# Fitting a helical minibinder to RepA

How can a small protein cover an exposed hydrophobic surface while also satisfying the charges around it? This site on replication protein RepA, from the Asgard group of archaea, combines a leucine-rich helix with neighboring strands and loops. Nonpolar side chains lie close to charged ones, and any polar group buried on binding needs a partner to replace the water it loses.

Target sequence: MSEEKDFRRRLPAKLVKVREITANTQNPVRIIGIVVQAKPGIALVQDVMDEPNKHKSIQVQVEGTLNVDEKYLLIGDVVERSSADGKELMLAVSIAHNVNTLDVKLYKEALDLQAEVESKLNG

Starting binder, 92 residues: SAFDLLLKLLKKLIKYISDNIDAMREEIKEDIEKAEEKGDKLLLIKAAVFVFIFGLEHADDMSKEEAKELYKEAQEFFKVAMKFYKKLKKNQ

Predicted starting complex, target first:
């Protein structure tokens, strides 16, 4: 069996904003996004966790077909593909959960409160 | 009291997570125990926030149905915890 994981002091795979993904991003990553376009095996997903007007989209490789206009939690590896316009980043999804009923505003508030409470307890 | 009610609800939700997910949660259990022992309102809020975030952060350990139920229940619980935290801040 592979090495035993330590008890996590932080959450598991990082929730990231699509605009922050680079070829050097540590895998795996999590994103929460809304499906803009979909066909079998591939989708274009727009980040819903970023600030208004900064949301970026990323192509994802995924088993099956995602539902357009619905929100998903996607976990996978950032992979780099060559294209005519240079290098393109994609997400090779291993786990896709439909989270269409997630209140994104509330979740953002939870993340902010987590940081606030951690600061008060440590500080 | 509101503290005792929130603590009771959090314990139920954590038990649900433990029964359905094979992930280590020792830090959160310690935080809940300390919150109960000392009446520490900030540790209680920390635990409530963690539980809400946990389902989305541990989706690779869960089935689709388990993840859906967890974040739905935790989402509603967090709304209650947020109201409690806002009252706590007002009274400081």
């Amino acid at each position: 069996m592979s090495e035993e994981k330590d008890f996590r002091r932080r959450l598991p795979a990082k929730l990231v904003k699509v605009r922050e993904i680079t070829a050097n991003t540590q895998n795996p990553v999590r994103i929460i996004g809304i499906v803009v376009q979909a066909k079998p095996g591939i989708a274009l997903v727009q980040d819903v966790m970023d600030e208004p007007n900064k949301h970026k989209s990323i192509q994802v490789q995924v088993e099956g077909t995602l539902n357009v206009d619905e929100k998903y939690l996607l976990i996978g590896d950032v992979v780099e593909r060559s294209s005519a316009d240079g290098k393109e980043l994609m997400l090779a999804v291993s786990i896709a959960h439909n989270v269409n009923t997630l209140d994104v505003k509330l979740y953002k508030e939870a993340l902010d409160l987590q940081a606030e409470v951690e600061s008060k307890l440590n500080g | 009291s509101a503290f005792d009610l929130l603590l009771k609800l959090l314990k139920k939700l954590i038990k649900y997570i433990s029964d359905n997910i094979d992930a280590m949660r020792e830090e959160i259990k310690e935080d809940i125990e300390k919150a109960e022992e000392k009446g520490d309102k900030l540790l209680l809020i920390k635990a409530a926030v963690f539980v809400f975030i946990f389902g989305l952060e541990h989706a690779d350990d869960m089935s689709k149905e388990e993840a859906k139920e967890l974040y739905k229940e935790a989402q509603e619980f967090f709304k209650v915890a947020m109201k409690f935290y806002k009252k706590l801040k007002k009274n400081q």

The binder presents its third and fourth helices and the loop between them. All structures and binding outcomes here are computational estimates, and none has been measured. Every mutation is in the binder, and each variant is made from and compared with the working design, the best one so far.

## Arg46, Asp53, Ser67 and Leu78

With arginine in place of Lys46, aspartate in place of Ile53, serine in place of Ala67 and leucine in place of Phe78, the variant severely underperforms in silico. No reliable complex emerges, so new contacts cannot be read. Originally, Ile53 meets the target's Ala110, Leu111 and Gln114, and Phe78 covers its Leu106, Ala110 and Leu113. Disturbing this nonpolar packing is a plausible cause, though no mutation is isolated.

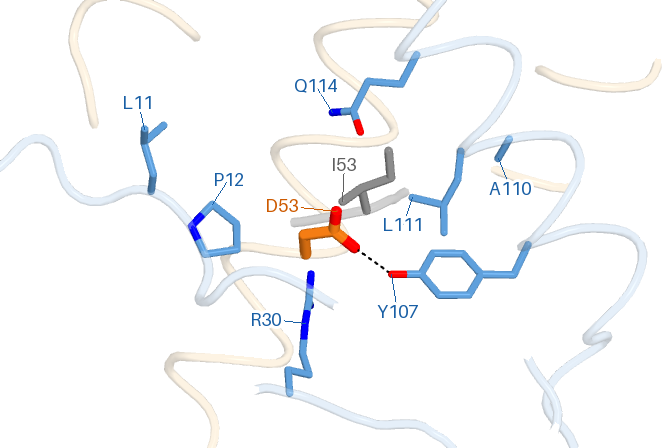
Aspartate in place of Ile53 near target Arg30, Ala110, Leu111 and Gln114, with the old side chain gray, the new one orange and target residues blue. These views use one predicted model apiece and draw its polar contacts as dashes; only those that persist from model to model count as bonds in the text.

## Asn57

Asparagine in place of Glu57, on helix 3, leaves the predicted ranking about level. The backbone hydrogen bond to target Arg30 survives, while contact with target Leu11 disappears. The negative charge seems dispensable here, but the starting design stays.

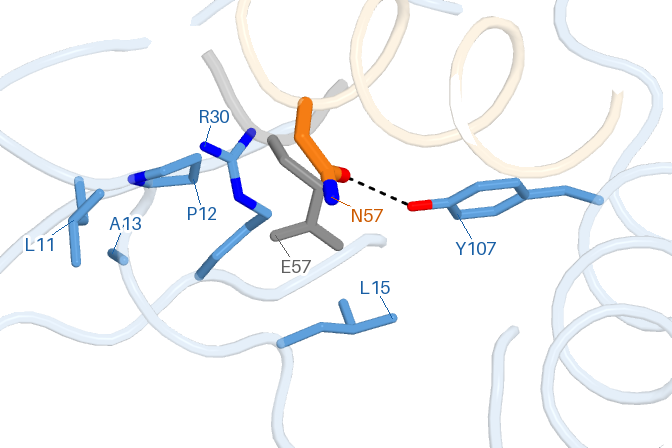
Asparagine in place of Glu57, with target Leu11, Pro12 and Arg30.

## Lys20, Gly23, Arg46 and Leu89

Lysine in place of Asn20, glycine in place of Ala23, arginine in place of Lys46 and leucine in place of Lys89 together give a better predicted binder. Lys46 lay against target Val117 and Leu121; arginine keeps the Leu121 contact and forms a salt bridge with target Glu118. Its hydrocarbon stem and charged tip suit this mixed surface.

Leu89 gives up a salt bridge to target Glu116, and positions 20 and 23 make no lasting target contact. Arginine is an appealing but unproven explanation. All four mutations enter the working design.

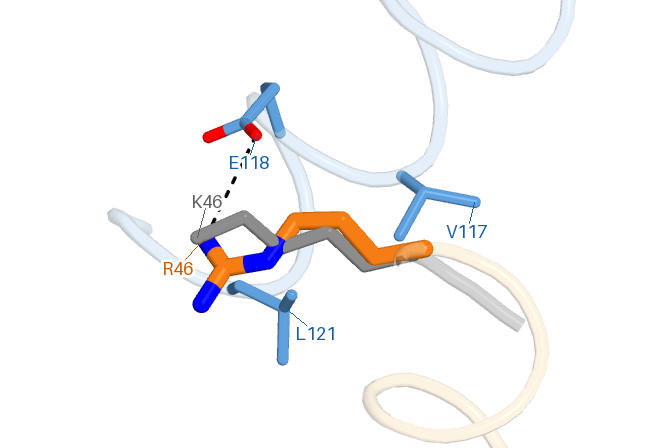
Arginine in place of Lys46, with target Val117, Glu118 and Leu121.

## Asn75

Asparagine in place of Gln75, on helix 4, is computed to be unfavorable. Glutamine hydrogen-bonds to the target backbone at Thr101 and Asp103. Asparagine, one methylene shorter, reaches only Thr101, and binder Phe52 also loses target Leu102 and Leu106. With the amide chemistry unchanged, reach is the likely problem.

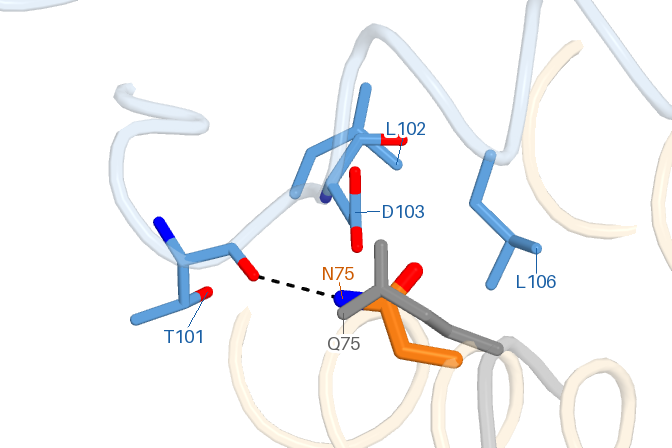
Asparagine in place of Gln75, with target Thr101, Leu102, Asp103 and Leu106.

## Tyr43, Gln46, Met64 and Gln85

This variant carries tyrosine in place of Leu43, glutamine in place of Arg46, methionine in place of Lys64 and glutamine in place of Tyr85. It ranks lower in the predictions. Positions 43 and 64 keep their target partners, Leu121 and His97, but neutral Gln46 cannot sustain the salt bridge to target Glu118. Gln85 only grazes target Leu113 and lacks tyrosine's hydrogen bonds to target Glu116 and Lys120. Either loss could contribute.

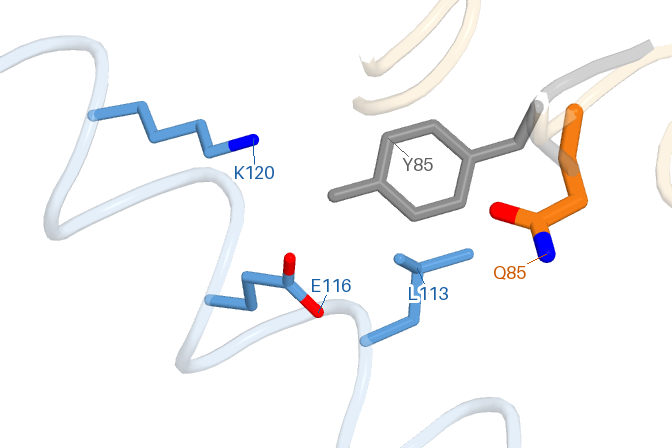
Glutamine in place of Tyr85, with target Leu113, Glu116 and Lys120.

## Phe43, Arg57 and Val62

Phenylalanine in place of Leu43, arginine in place of Glu57 and valine in place of Met62 make a poorer predicted binder. Phe43 still meets target Leu121, and Val62 loses only a marginal contact. In the working design, however, Glu57 now forms a salt bridge with target Arg30. Arginine offers a backbone hydrogen bond instead and brings like charges together, which may be costly.

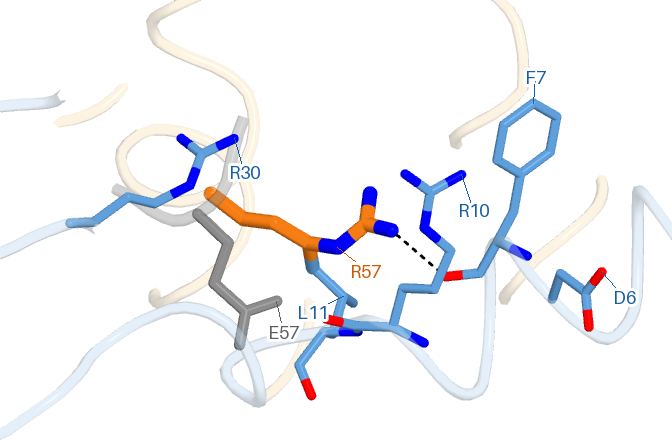
Arginine in place of Glu57, with target Arg10, Leu11 and Arg30.

## Leu52, Asp56, Leu62 and Asp85

With leucine in place of Phe52, aspartate in place of Leu56, leucine in place of Met62 and aspartate in place of Tyr85, the computed ranking falls sharply. Phe52 spanned target Leu102, Leu106, Tyr107 and Ala110, whereas leucine retains only Tyr107. Asp56 pairs with target Arg30 but abandons target Leu73 and Leu102. Asp85 leaves the interface, and the binder shifts. The new polar contacts apparently cannot repay the lost packing.

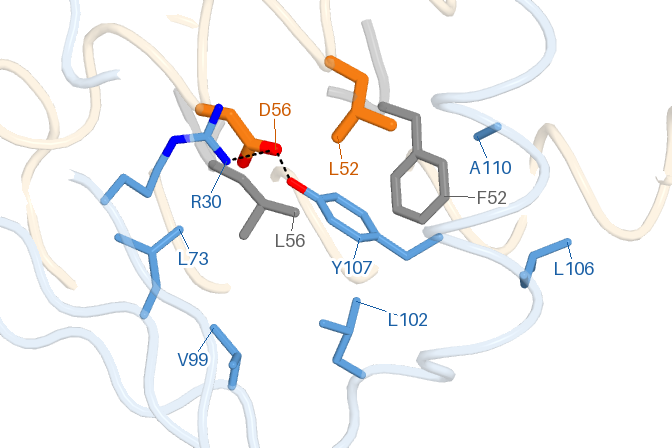
Aspartate in place of Leu56 and leucine in place of Phe52, with target Arg30, Leu102 and Tyr107.

## His71

Histidine in place of Tyr71, on helix 4, is computed to be roughly neutral. The smaller ring stays against target Leu102 but loses the contact with target Val99 and the hydrogen bond to target Thr101. Backbone hydrogen bonds from binder residues 56 and 57 to target Arg30 may compensate. The working design keeps tyrosine.

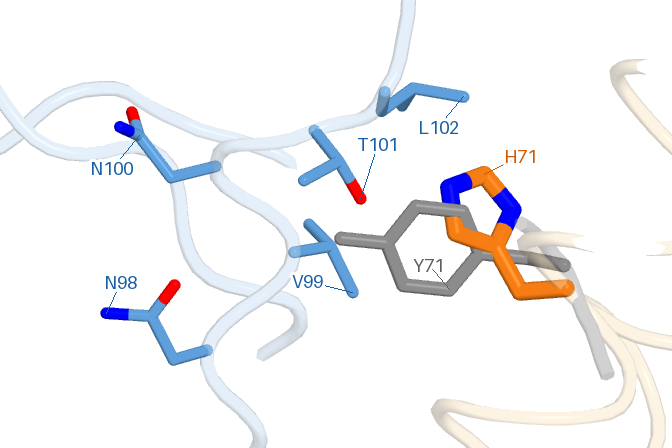
Histidine in place of Tyr71, with target Val99, Thr101 and Leu102.

## Glu53, Phe56, Asp57 and Leu82

A variant with glutamate in place of Ile53, phenylalanine in place of Leu56, aspartate in place of Glu57 and leucine in place of Met82 underperforms in silico. Both acids form salt bridges with target Arg30, and Leu82 adds target Leu106. However, position 53 releases target Leu111 and Gln114, while Phe56 loses target Leu102 and Tyr107. Charge pairing again seems a poor exchange for packing against the target helix.

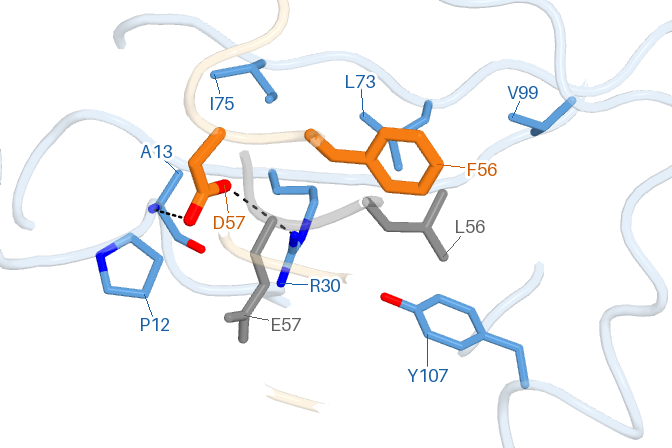
Phenylalanine in place of Leu56 and aspartate in place of Glu57, with target Ala13, Arg30 and Leu73.

## Asp53

Aspartate in place of Ile53, on its own, yields a poorer predicted binder. The carboxylate finds a salt bridge with target Arg30 and a hydrogen bond to target Tyr107, but the binder moves. Its Val49 loses target Leu113, and its Phe52 loses target Leu106 and Ala110. Satisfying the new charge appears to pull neighboring residues out of place.

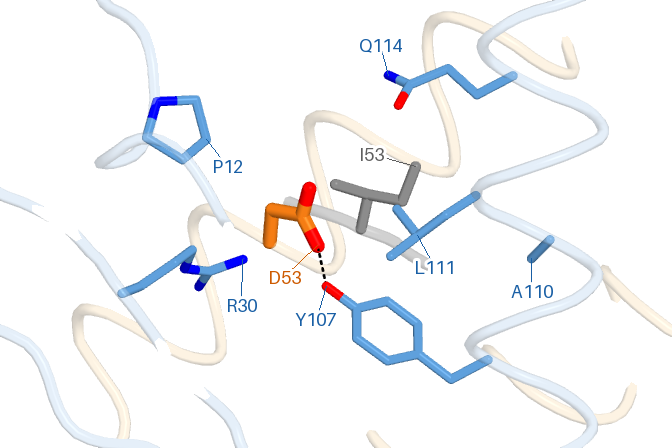
Aspartate in place of Ile53, with target Arg30, Tyr107, Leu111 and Gln114.

## Gln46, Thr49 and His78

Glutamine in place of Arg46, threonine in place of Val49 and histidine in place of Phe78 are computed to be highly unfavorable together. The binding arrangement becomes too uncertain to interpret. Val49 and Phe78 both covered target Leu113, so their more polar replacements may weaken the same patch, just as the charge pairing with target Glu118 is removed.

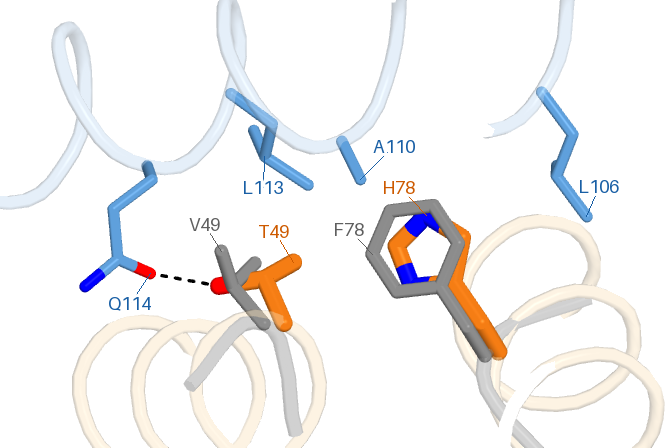
Histidine in place of Phe78 and threonine in place of Val49, with target Leu106, Ala110 and Leu113.

## Ser67, Asn75 and Gln85

With serine in place of Ala67, asparagine in place of Gln75 and glutamine in place of Tyr85, the variant ranks far lower computationally and has no dependable docking position. The original residues line helix 4 and meet the target from His97 to Lys120. Asn75 is already unfavorable alone; what the others add is unresolved.

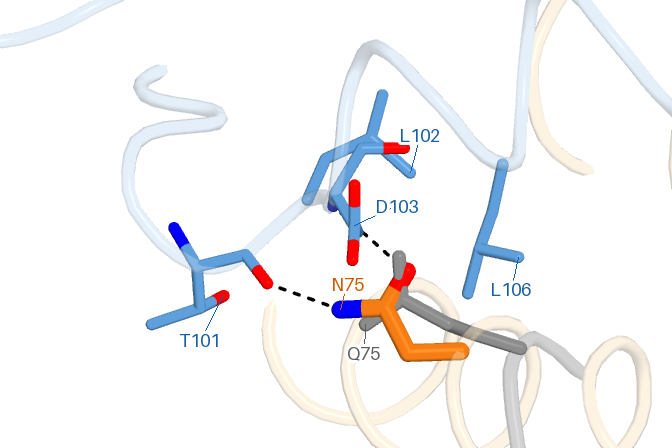
Asparagine in place of Gln75, with target Thr101, Leu102 and Asp103.

## Glu60, His71 and Gln85

Combining glutamate in place of Asp60, histidine in place of Tyr71 and glutamine in place of Tyr85 gives a variant that outperforms in silico. In the binder loop, Asp60 rested against target Ile95. The longer glutamate meets target Ile75 and forms a salt bridge with target Arg30, while binder Ile53 gains target Tyr107.

His71 and Gln85 both shed hydrogen bonds, so neither tyrosine appears essential. Placing the acid on a loop may allow charge pairing with little disturbance to helix 3, although Glu60 is not tested alone. All three mutations are carried forward.

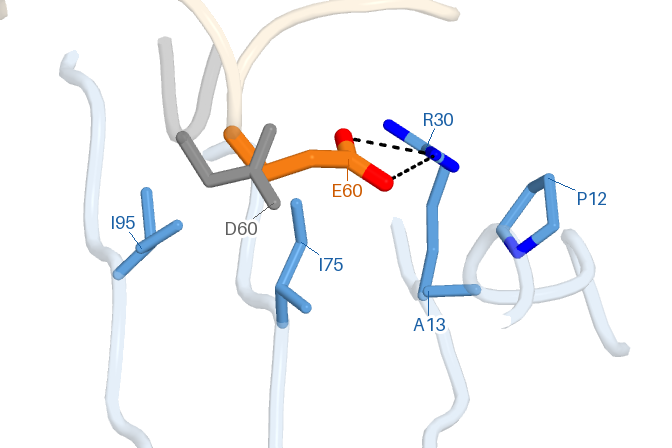
Glutamate in place of Asp60, with target Arg30, Ile75 and Ile95.

## Pro59

Proline in place of Ala59 ranks higher in the predictions. Alanine only brushed the target's strands, whereas the proline ring settles against their Leu73, Ile75, Ile95 and His97. Binder Phe52 regains target Leu102, and Glu60 now pairs with target Arg10. Proline probably fills available nonpolar space, and its restricted backbone may also steady the loop. It joins the working design.

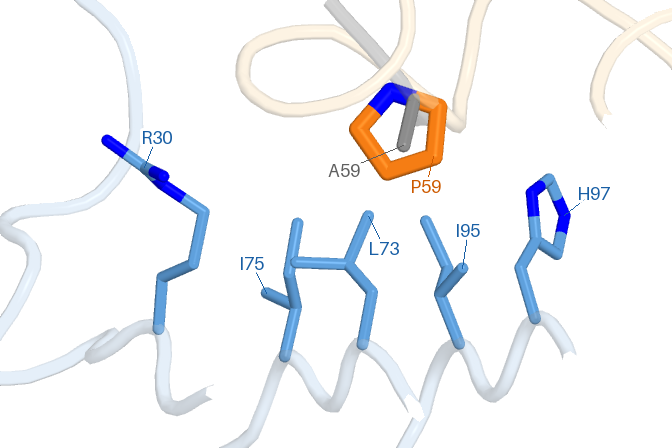
Proline in place of Ala59, with target Leu73, Ile75, Ile95 and His97.

## Asn57, Arg58 and Asn92

Asparagine in place of Glu57, arginine in place of His58 and asparagine in place of Gln92 produce a much poorer predicted binder. Glu57 and His58 both lay against target Pro12, with histidine also meeting target Arg10. In the shifted complex, Asn57 hydrogen-bonds to target Arg30, Arg58 lies against target His97, and binder Pro59 loses target Leu73. Position 92 stays off the interface. Repulsion between Arg58 and target Arg10 is one possibility, since Asn57 was tolerated in an earlier design.

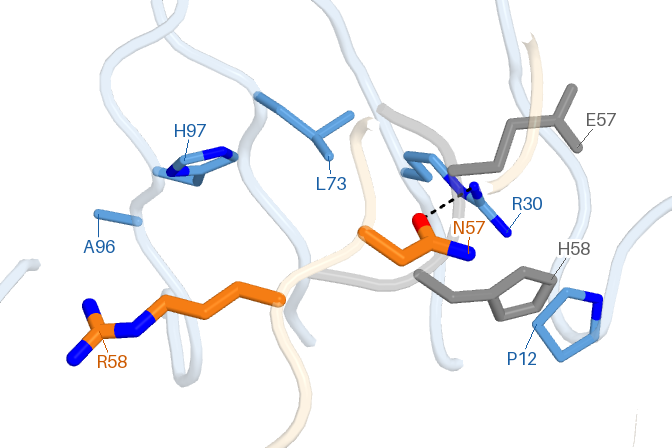
Asparagine in place of Glu57 and arginine in place of His58, with the old binder laid onto the new pose near target Pro12, Arg30 and His97.

## Glu46, Glu61 and Phe82

With glutamate in place of Arg46, glutamate in place of Asp61 and phenylalanine in place of Met82, the variant underperforms badly in silico. No trustworthy complex is predicted. Charge reversal at position 46 would turn attraction to target Glu118 into repulsion. Lengthening Asp61 could also disturb its salt bridge with target Arg10, and a rigid ring may fit poorly where Met82 skimmed the target helix.

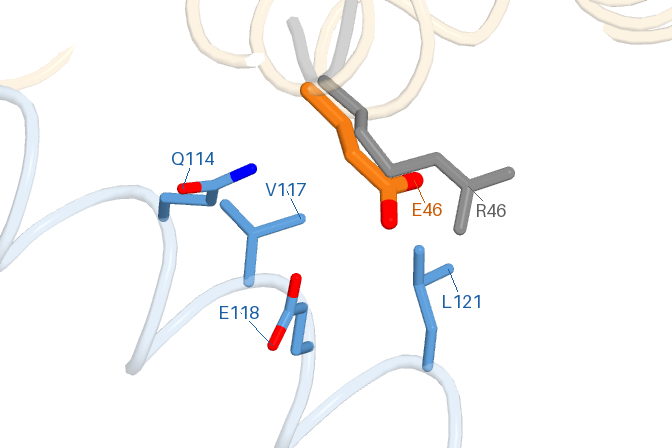
Glutamate in place of Arg46, with target Val117, Glu118 and Leu121.

## Asp30, Lys59 and Lys60

Aspartate in place of Glu30, lysine in place of Pro59 and lysine in place of Glu60 are computed to be strongly unfavorable, leaving the binder's placement uncertain. Binder Glu30 had no steady target partner. The lysines are likelier causes, since one brings charge to proline's largely nonpolar site and the other replaces an acid paired with target Arg10.

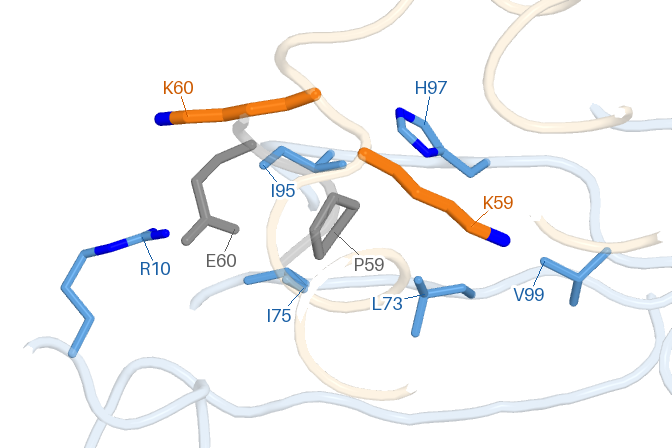
Lysine in place of both Pro59 and Glu60, with the variant laid onto the earlier design's pose near target Arg10, Leu73, Ile75 and Ile95.

## Asp53 with the remodeled loop

Aspartate in place of Ile53, now alongside Pro59 and Glu60, ranks far lower in the calculations. It again bonds to target Arg30 and Tyr107, replacing isoleucine's nonpolar contact with that tyrosine. Binder Val49 again loses target Leu113, and the salt bridge between binder Asp61 and target Arg10 disappears. The aspartate's own interactions seem to come at the expense of others.

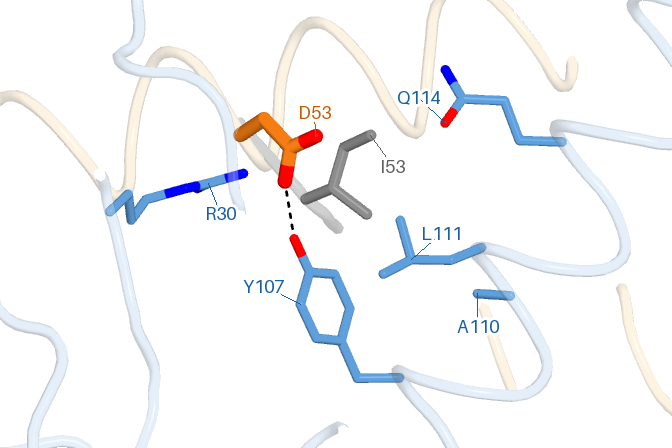
Aspartate in place of Ile53, with target Arg30, Tyr107 and Leu111.

## What the target asks of a binder

The best design is the Pro59 variant, which also carries Lys20, Gly23, Arg46, Glu60, His71, Gln85 and Leu89. It is a far better predicted binder than the starting design, and its interface is modeled with confidence.

Final sequence: SAFDLLLKLLKKLIKYISDKIDGMREEIKEDIEKAEEKGDKLLLIRAAVFVFIFGLEHPEDMSKEEAKELHKEAQEFFKVAMKFQKKLLKNQ

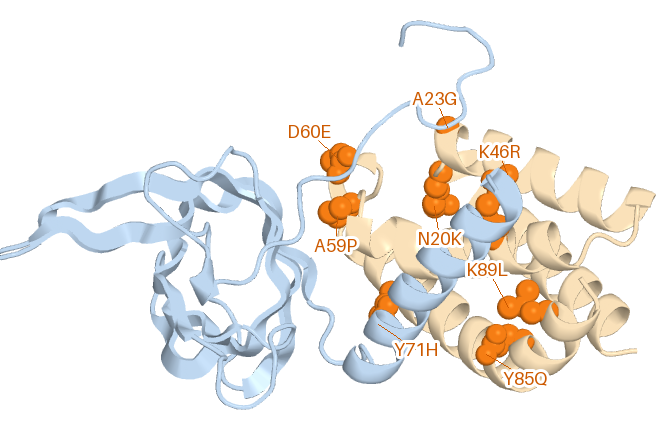
The whole final complex, with the target pale blue, the binder pale orange and side chains that differ from the start as orange spheres.

The predictions favor a continuous nonpolar face, formed by binder Val49, Phe52, Ile53, Leu56 and Phe78, over target Leu102, Leu106, Tyr107, Ala110 and Leu113. They also favor proline at binder position 59 against the target strands and glutamine at 75, long enough to reach the target backbone at both Thr101 and Asp103. Binder positions 71 and 85 can accommodate smaller polar residues.

Charges fare best at the edges, with binder Arg46 beside target Glu118 and binder Glu60 and Asp61 beside target Arg10, although this evidence comes from combined mutations. The predictions argue against reversing those charges, adding basic residues at binder positions 57 to 60, or putting acids at 53 and 56. In these models, a salt bridge to target Arg30 is a poor bargain when it costs hydrophobic packing.